# A nanobody against an AbiEi antitoxin domain

The surface covered by this nanobody was a mostly helical patch, where small hydrophobic side chains lay among a tyrosine, a glutamine and arginines. It belonged to an AbiEi antitoxin C-terminal domain-containing protein from Cellulomonas.

Target sequence: MSTRLDEFRAAAPPLPRTVTREDLGAAAWFGLLRDGVVRVVWGDVAVPADLSDTPEVRALALAPLVPARGVIGRGSAAWVHTGRYPPGRVEVLVRTGARRTDPHPARVAAEATLPHADVVRVGAHRATSVQRTGIDIARMLPAPQAVATLRALQDVGFEPGRALDRLAGFRGHRGVRQAYATLLDL

Starting nanobody: EVQLLESGGGLVQPGGSLRLSCAASGRISSFAVMAWFRQAPGKERELVSEIYGLGIIYYADSVKGRFTISRDNSKNTLYLQMNSLKPEDTAVYYCNAVRLLDLELLDYWGQGTLVTVSS

Structure prediction before any mutation:
């Protein structure tokens, strides 16, 4: 689809820049925070304070820990989409059989089957779609955390009914029975 | 507290039929999933069939076409009709039910009923 509005766009604005405590050192890091020049998005990652809190900015904050072929998934994708419940470590999915990701203390990598429709772009990065994220949350988190996260995902378009229909294709996989029970009660 | 009680097991010859019943002490319409599992001696417990609250039904490949799961909400009973039984169907069969209540996942199991298929 083309639009004549493309003719009005100036040069693309600069991509949001992240800064890290590691790169700046403690004095500069705390100084910039104290002076309100930057704000923390996740962990020791900050962005200019005037940057809106969007899925793209949240994905950008996780990007240093996301390998080139990695997909932000599970609780990390839920936080990217919703802005709620930030992860303690970045959860990255790679396709089954893909080269393993090097270990990192702030990253959890897992293999997954990822049909094309389950992966979306969020800025320059990739994450599981809202629908796939909800299915993964329902299968993998204990019910209290799962329900809270699923309700947050509903605010950004997660449809429990579509997830229930799709769980039929996951029969026999870990967590499907739990996911069905949780989704049915939303 | 919900209790599940299986019945209908027994000794049967190959090619025969049995119908298992699982009576629940509470309303089965409140369960998200009800299922039959089985465990043969020396083997891990395996899913045989399950029925979801919205009516979706699944069968393990080894029983598909031979077994039929159903439930009767008015009698609070889950059934497993087993036809064309084979010696490899010999196992203890367990009724299982799952629901979410007050953010707690509740998982109920029966005590099991023995099915023996031998000539």
């Amino acid at each position: 689809m083309s639009t004549r509005l493309d003719e009005f766009r100036a040069a693309a604005p600069p991509l949001p820049r992240t800064v890290t405590r590691e790169d700046l050192g403690a004095a500069a890091w705390f100084g910039l925070l104290r002076d309100g020049v930057v704000r923390v998005v996740w962990g020791d990652v900050a962005v200019p304070a005037d940057l809106s809190d969007t899925p793209e900015v949240r994905a950008l904050a996780l990007a240093p820990l996301v390998p080139a072929r990695g997909v932000i998934g599970r609780g990390s994708a839920a936080w990217v989409h919703t802005g709620r419940y930030p992860p303690g470590r970045v959860e990255v999915l790679v396709r089954t059989g893909a080269r393993r990701t090097d270990p990192h203390p702030a990253r959890v990598a897992a293999e997954a089957t990822l049909p094309h429709a389950d992966v979306v772009r969020v800025g320059a990065h990739r994450a599981t779609s809202v629908q796939r994220t909800g299915i993964d949350i329902a299968r993998m988190l204990p019910a209290p955390q799962a329900v809270a996260t699923l309700r947050a995902l509903q605010d950004v378009g997660f449809e429990p009914g579509r997830a229930l229909d799709r769980l039929a294709g996951f029969r026999g996989h870990r967590g499907v029975r739990q996911a069905y029970a949780t989704l049915l009660d939303l | 507290e919900v209790q599940l009680l299986e019945s209908g097991g027994g000794l049967v010859q190959p090619g025969g039929s049995l119908r298992l019943s699982c009576a629940a002490s509470g309303r089965i319409s409140s369960f998200a999933v009800m299922a039959w599992f089985r465990q043969a001696p020396g083997k891990e417990r395996e899913l045989v069939s399950e029925i979801y609250g919205l009516g979706i039904i699944y069968y393990a490949d080894s029983v598909k076409g031979r077994f039929t799961i159903s439930r009767d909400n008015s009698k609070n009973t889950l059934y497993l009709q087993m036809n064309s039984l084979k010696p490899e169907d010999t196992a203890v069969y367990y009724c299982n039910a799952v629901r979410l209540l007050d953010l707690e996942l509740l998982d109920y199991w029966g005590q099991g009923t023995l099915v023996t298929v031998s000539s």

Nothing was measured at the bench: all structures and outcomes here were computed. Each candidate came from the best design so far, the parent. Mutations are always the binder's, and numbering runs sequentially along each chain, not by an antibody scheme.

## Around the target's Tyr180

The first candidate, Y52E+Y58F, changed two CDR2 tyrosines that rested against the target's Tyr180 and Arg171, respectively. It scored far below the parent, with no reliable binding pose. Placing a charge where a ring had packed may have been costly.

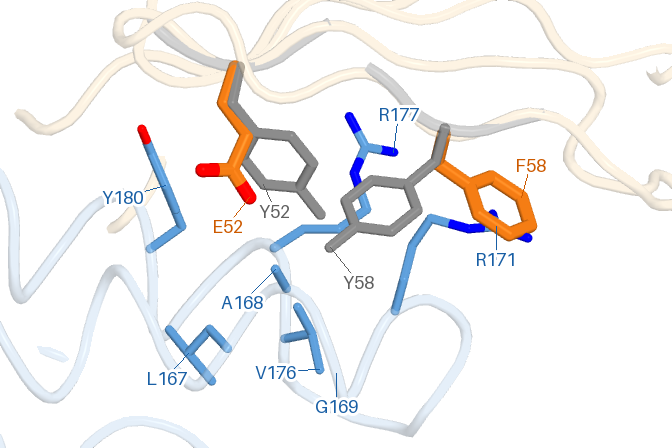
Y52E+Y58F overlaid on the parent's pose near target Arg171 and Tyr180, with old side chains gray, new ones orange and target residues blue. These views use one predicted model apiece and draw its polar contacts as dashes; the text goes by what most predictions agree on, which may be fewer bonds.

In A32S+L103F, the original alanine touched the target's Ala181 and the leucine its Val147. This pair underperformed badly in silico. It could not be placed with confidence, so added polarity and added bulk both remained suspects.

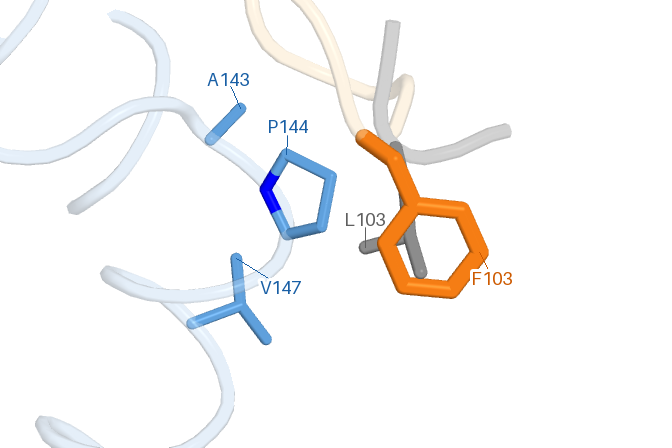
L103F on the parent's pose, near target Pro144 and Val147.

Y52F+L105N removed the hydroxyl from the ring beside target Tyr180 and replaced the leucine lying on target Gln178. The candidate scored far below the parent and had no dependable pose. Asparagine may have been a poor substitute for leucine's hydrophobic surface.

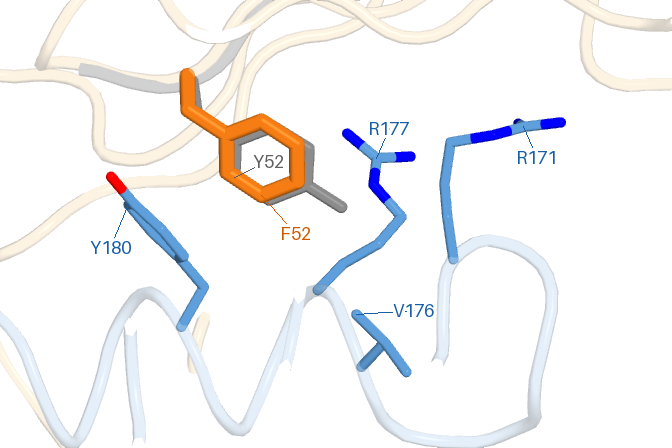
Y52F on the parent's pose, near target Arg177 and Tyr180.

G53A+E104K altered a glycine that grazed target Tyr180 and a glutamate with no lasting contact. It outperformed the parent by a wide margin in silico and took its place. Ala53 brushed the target's Tyr180 and Leu184, while the binder's Leu103 gained packing on target Pro144. These modest changes hardly explained the gain, though a stiffer CDR2 or the charge reversal might have contributed.

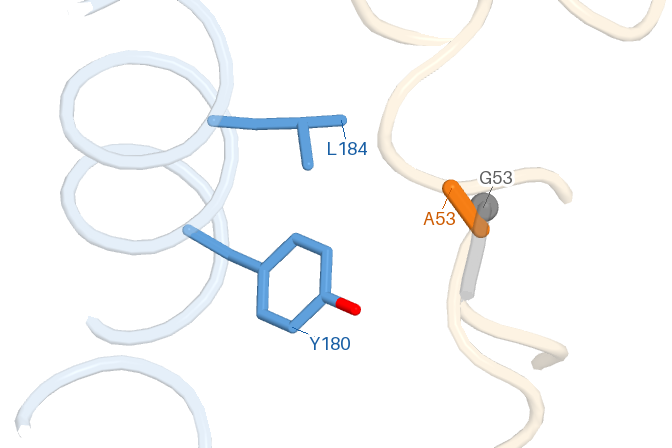
G53A beside target Tyr180 and Leu184.

## The loops over the target's Gln178 and Ala181

A32V+Y58W+L103F+L105G involved all three loops. On the target, Ala32 had contacted Tyr180 and Ala181, Tyr58 Arg171, Leu103 Pro144 and Val147, and Leu105 Gln178. The result scored far below the parent. No trustworthy pose emerged, and no single mutation could be blamed.

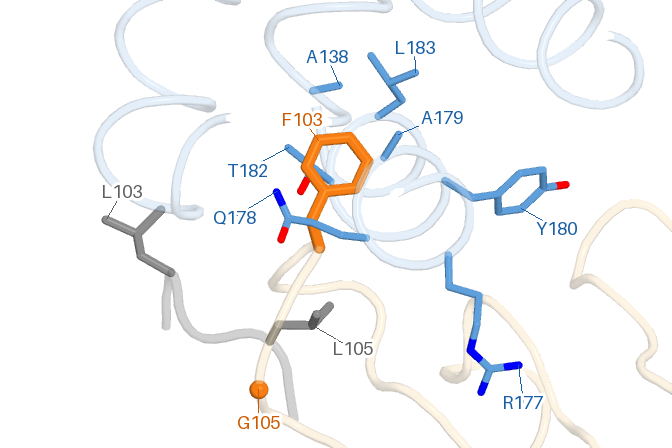
L103F+L105G on the parent's pose, near target Gln178 and Thr182.

Next came L54D+V98E. Leu54 lay against the target's Leu164, Tyr180 and Leu184, with a backbone hydrogen bond to Tyr180, while Val98 skimmed its Arg177 and Ala181. The candidate underperformed heavily in silico, leaving its pose uncertain. Carboxylates are costly to strip of water, which probably made them unsuitable beside hydrophobic groups.

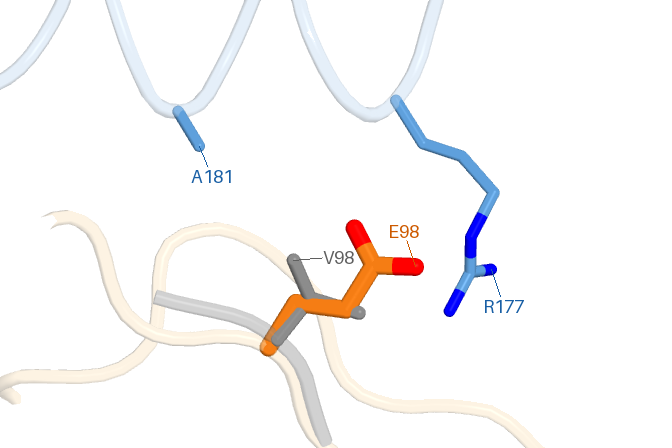
V98E on the parent's pose, near target Arg177 and Ala181.

A32P+L100M replaced the alanine on target Tyr180 and Ala181 and the leucine on target Ala181 and Asp185. It scored far below the parent. Pro32 additionally reached target Leu184, Met100 traded target Ala181 for Ala143 and Thr182, and the binder's Phe37 met target Arg177. The binder's Leu103, however, lost target Pro144. Proline may have strained CDR1, or methionine may have displaced CDR3.

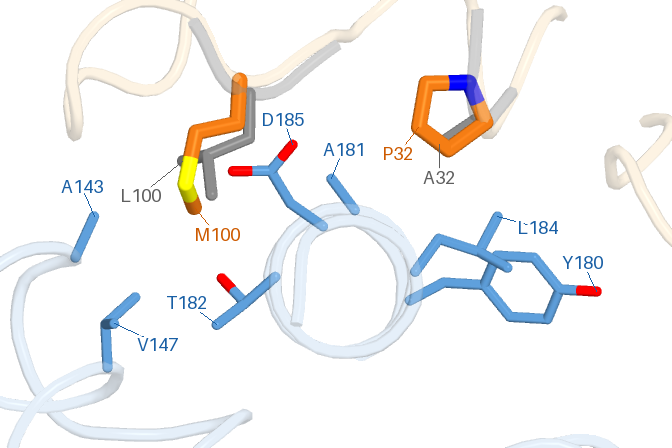
A32P+L100M among target Ala143, Tyr180, Ala181 and Asp185.

V33W+V98Y+L100Y+L105Y put large rings in place of two valines that brushed target Arg177 and two leucines covering target Gln178, Ala181 and Asp185. In silico it underperformed severely. There was no convincing pose, perhaps because so much bulk could not fit at once.

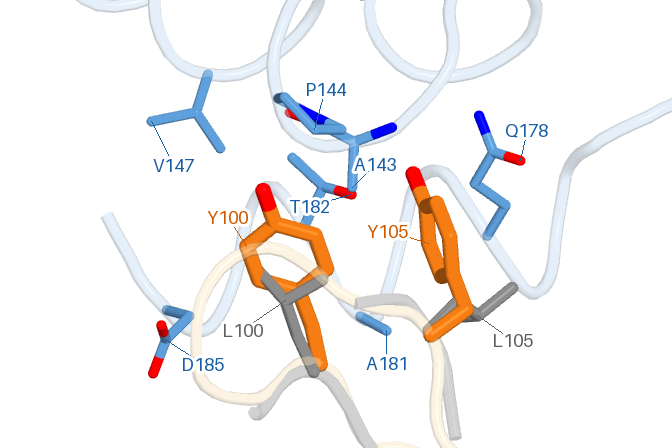
L100Y+L105Y on the parent's pose, near target Gln178, Ala181 and Asp185.

With V33I+L105F, the old valine only grazed target Arg177 and the old leucine sat on target Gln178. This candidate scored above the parent and was carried forward. Ile33 packed against the target's Arg177 and Tyr180, and Phe105 spanned its Arg177, Gln178 and Ala181, although the binder's Leu54 stopped packing on Tyr180. Together, the larger side chains seemed to fill space along the helix.

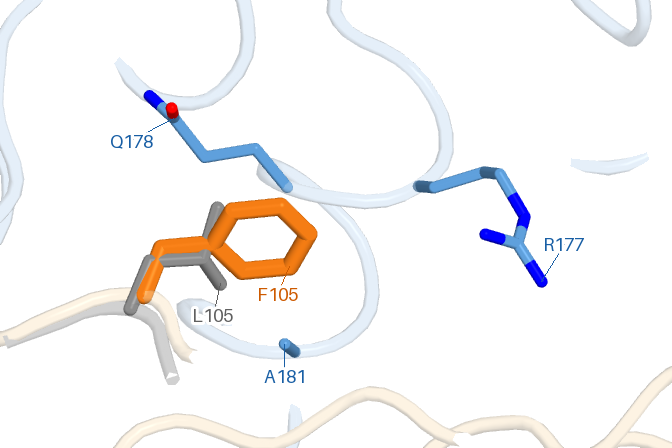
L105F against target Arg177, Gln178 and Ala181.

## Between the target's Arg171 and Arg177

I33Y+L54F changed that new isoleucine, on target Arg177 and Tyr180, and the leucine on target Leu164 and Leu184. It scored far below the parent, without a credible pose. One or both sites may have been too tight for a ring.

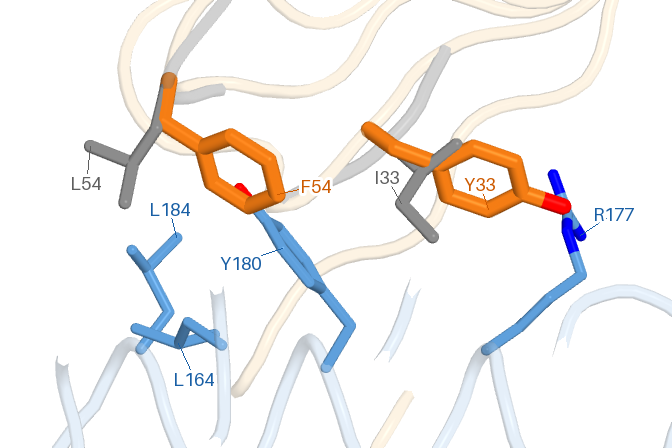
I33Y+L54F on the parent's pose, near target Leu164, Arg177, Tyr180 and Leu184.

Before Y58F+V98F+L103G+K104E, Tyr58 packed and hydrogen-bonded with target Arg171, and Leu103 covered target Pro144 and Val147. Val98 and Lys104 lightly touched target Arg177 and Ala143, respectively. The candidate scored about level with the parent, which was kept.

Phe98 spread over the target's Arg177, Gln178 and Ala181, and the binder's Asp107 formed a salt bridge with Arg177. The binder's Leu100 and Phe105 reached target Ala143, with Phe105 leaving Arg177. Meanwhile, Phe58 lacked the hydrogen bond and Gly103 gave up the leucine's packing, so gains and losses may have cancelled.

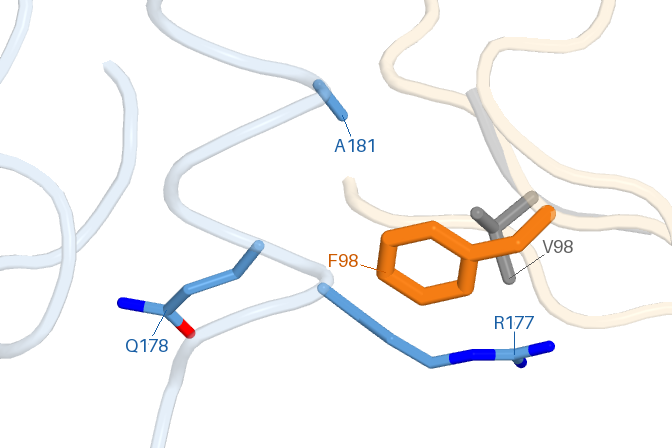
V98F beside target Arg177, Gln178 and Ala181.

Y52W+N96G replaced the tyrosine on target Tyr180 and the asparagine hydrogen-bonded to target Arg177. It underperformed greatly in silico. Trp52 touched a broader stretch of the target, adding Leu167, Ala168, Arg171 and Val176. But Gly96 made no stable contact, and the binder's Phe105 shifted from target Arg177 to Ala143. Loosening the hold on Arg177 may have outweighed the extra packing, or tryptophan itself may have fitted poorly.

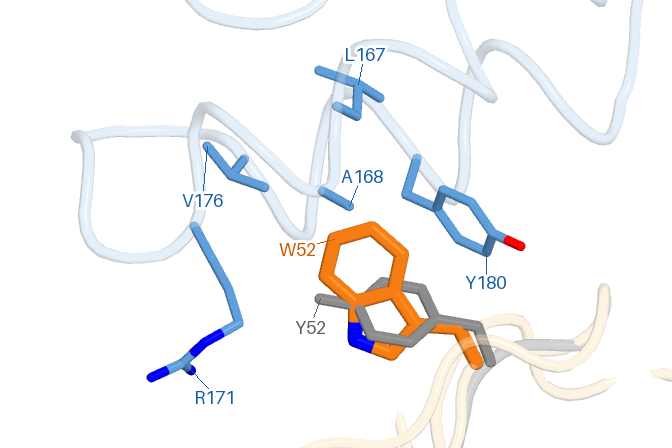
Y52W among target Leu167, Arg171, Val176 and Tyr180.

L54V+N96D shortened the leucine on target Leu164 and Leu184 and made the asparagine at target Arg177 acidic. The pair scored far below the parent. A salt bridge might have been expected, but no reliable pose supported one, and valine may have lacked leucine's fit.

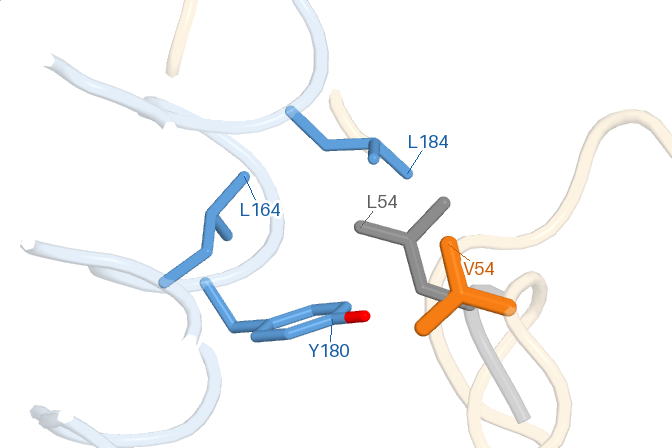
L54V on the parent's pose, near target Leu164, Tyr180 and Leu184.

In Y58K+R99K, lysines replaced the tyrosine bonded to target Arg171 and an arginine that skimmed target Ala181. This underperformed sharply in silico, and its placement was unresolved. Repulsion between Lys58 and the target's arginine was a plausible cause.

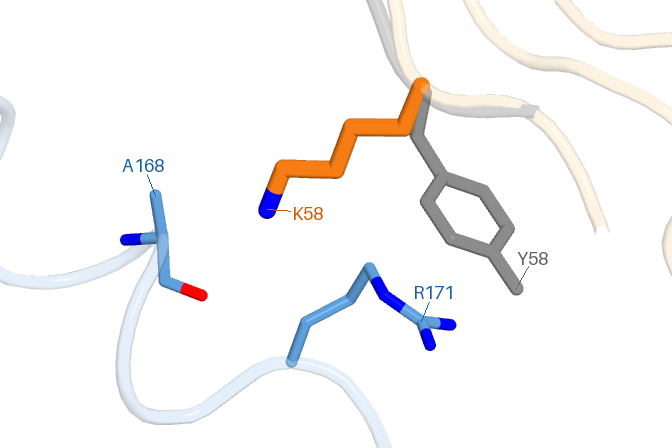
Y58K on the parent's pose, near target Ala168 and Arg171.

## CDR3 and the helix face

Y52W+Y58I+L103V+F105W altered the tyrosines on target Tyr180 and Arg171, the leucine on target Pro144 and Val147, and the phenylalanine across target Arg177, Gln178 and Ala181. It scored far below the parent. Without a dependable pose, contacts could not explain why.

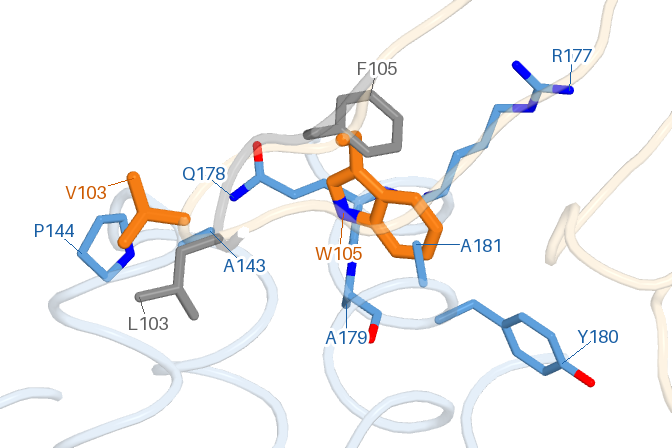
L103V+F105W on the parent's pose, near target Pro144, Gln178 and Ala181.

Among the residues changed by I28T+S30R+V98F+L101K, Val98 grazed target Arg177 and the others had no persistent contact. The candidate outperformed the parent in silico and succeeded it. Phe98 covered the target's Arg177, Gln178 and Ala181, while the binder's Phe105 moved from Arg177 to target Ala143. The other new residues still made no steady contact. The ring was therefore a likely contributor, though its effect was not separated from the added positive charge.

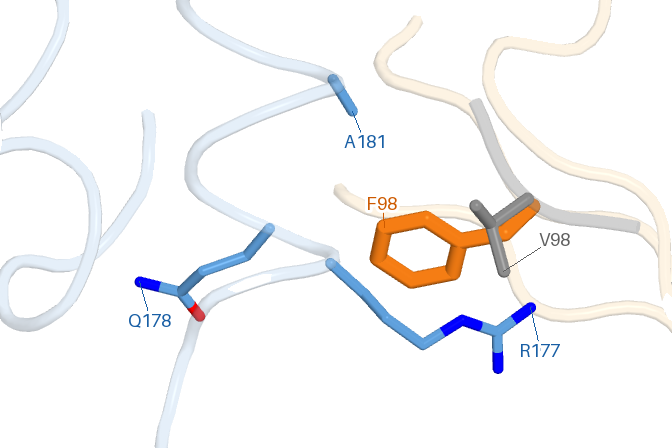
V98F against target Arg177, Gln178 and Ala181.

F98V+F105L restored the starting residues at two sites whose rings together covered target Ala143, Arg177, Gln178 and Ala181. It scored below the parent. Val98 merely brushed the target's Arg177 and Ala181, and Leu105 kept only Gln178, suggesting that the rings, taken together, supplied useful packing.

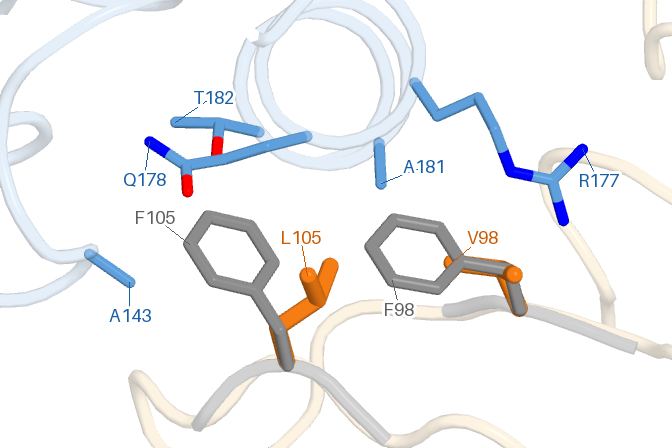
F98V+F105L near target Ala143, Arg177, Gln178 and Ala181.

## The whole interface

The best design carried I28T+S30R+V33I+G53A+V98F+L101K+E104K+L105F. It scored far above the starting nanobody, with a confidently predicted interface.

Final sequence: EVQLLESGGGLVQPGGSLRLSCAASGRTSRFAIMAWFRQAPGKERELVSEIYALGIIYYADSVKGRFTISRDNSKNTLYLQMNSLKPEDTAVYYCNAFRLKDLKFLDYWGQGTLVTVSS

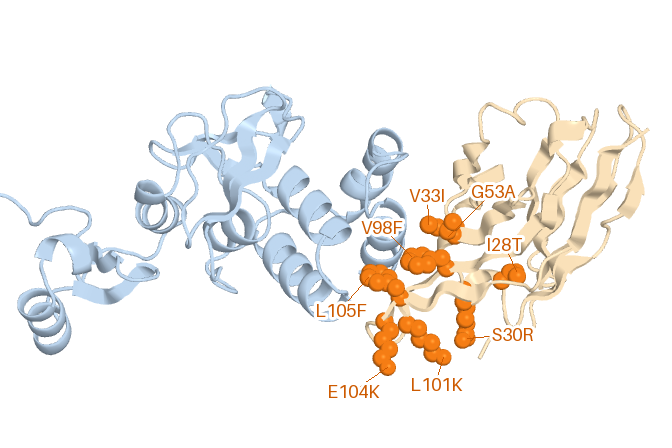
The final complex, with the target pale blue, the binder pale orange and side chains that differ from the start as orange spheres.

So what did this target want? The predictions favored hydrophobic cover over its helix from Arg177 to Leu184: phenylalanines at binder positions 98 and 105, isoleucine at 33, alanine at 32, tyrosine at 52, and leucines at 54 and 100. The binder's Glu50 and Asn96 gave target Arg177 a salt bridge and a hydrogen bond. At the edges, Tyr58 met target Arg171, and Leu103 met target Pro144 and Val147. The binder's Ala53 and Lys104 were favored as a pair, despite little direct contact.

The predictions disfavored candidates that replaced the binder's Ala32, Tyr52, Leu54, Asn96 or Leu100, or put a large ring at 33 or lysine at 58. Those mutations always came with others, so each warning remained tentative. Overall, the predictions favored filling space along the helix while keeping the polar partners of target Arg177 in place.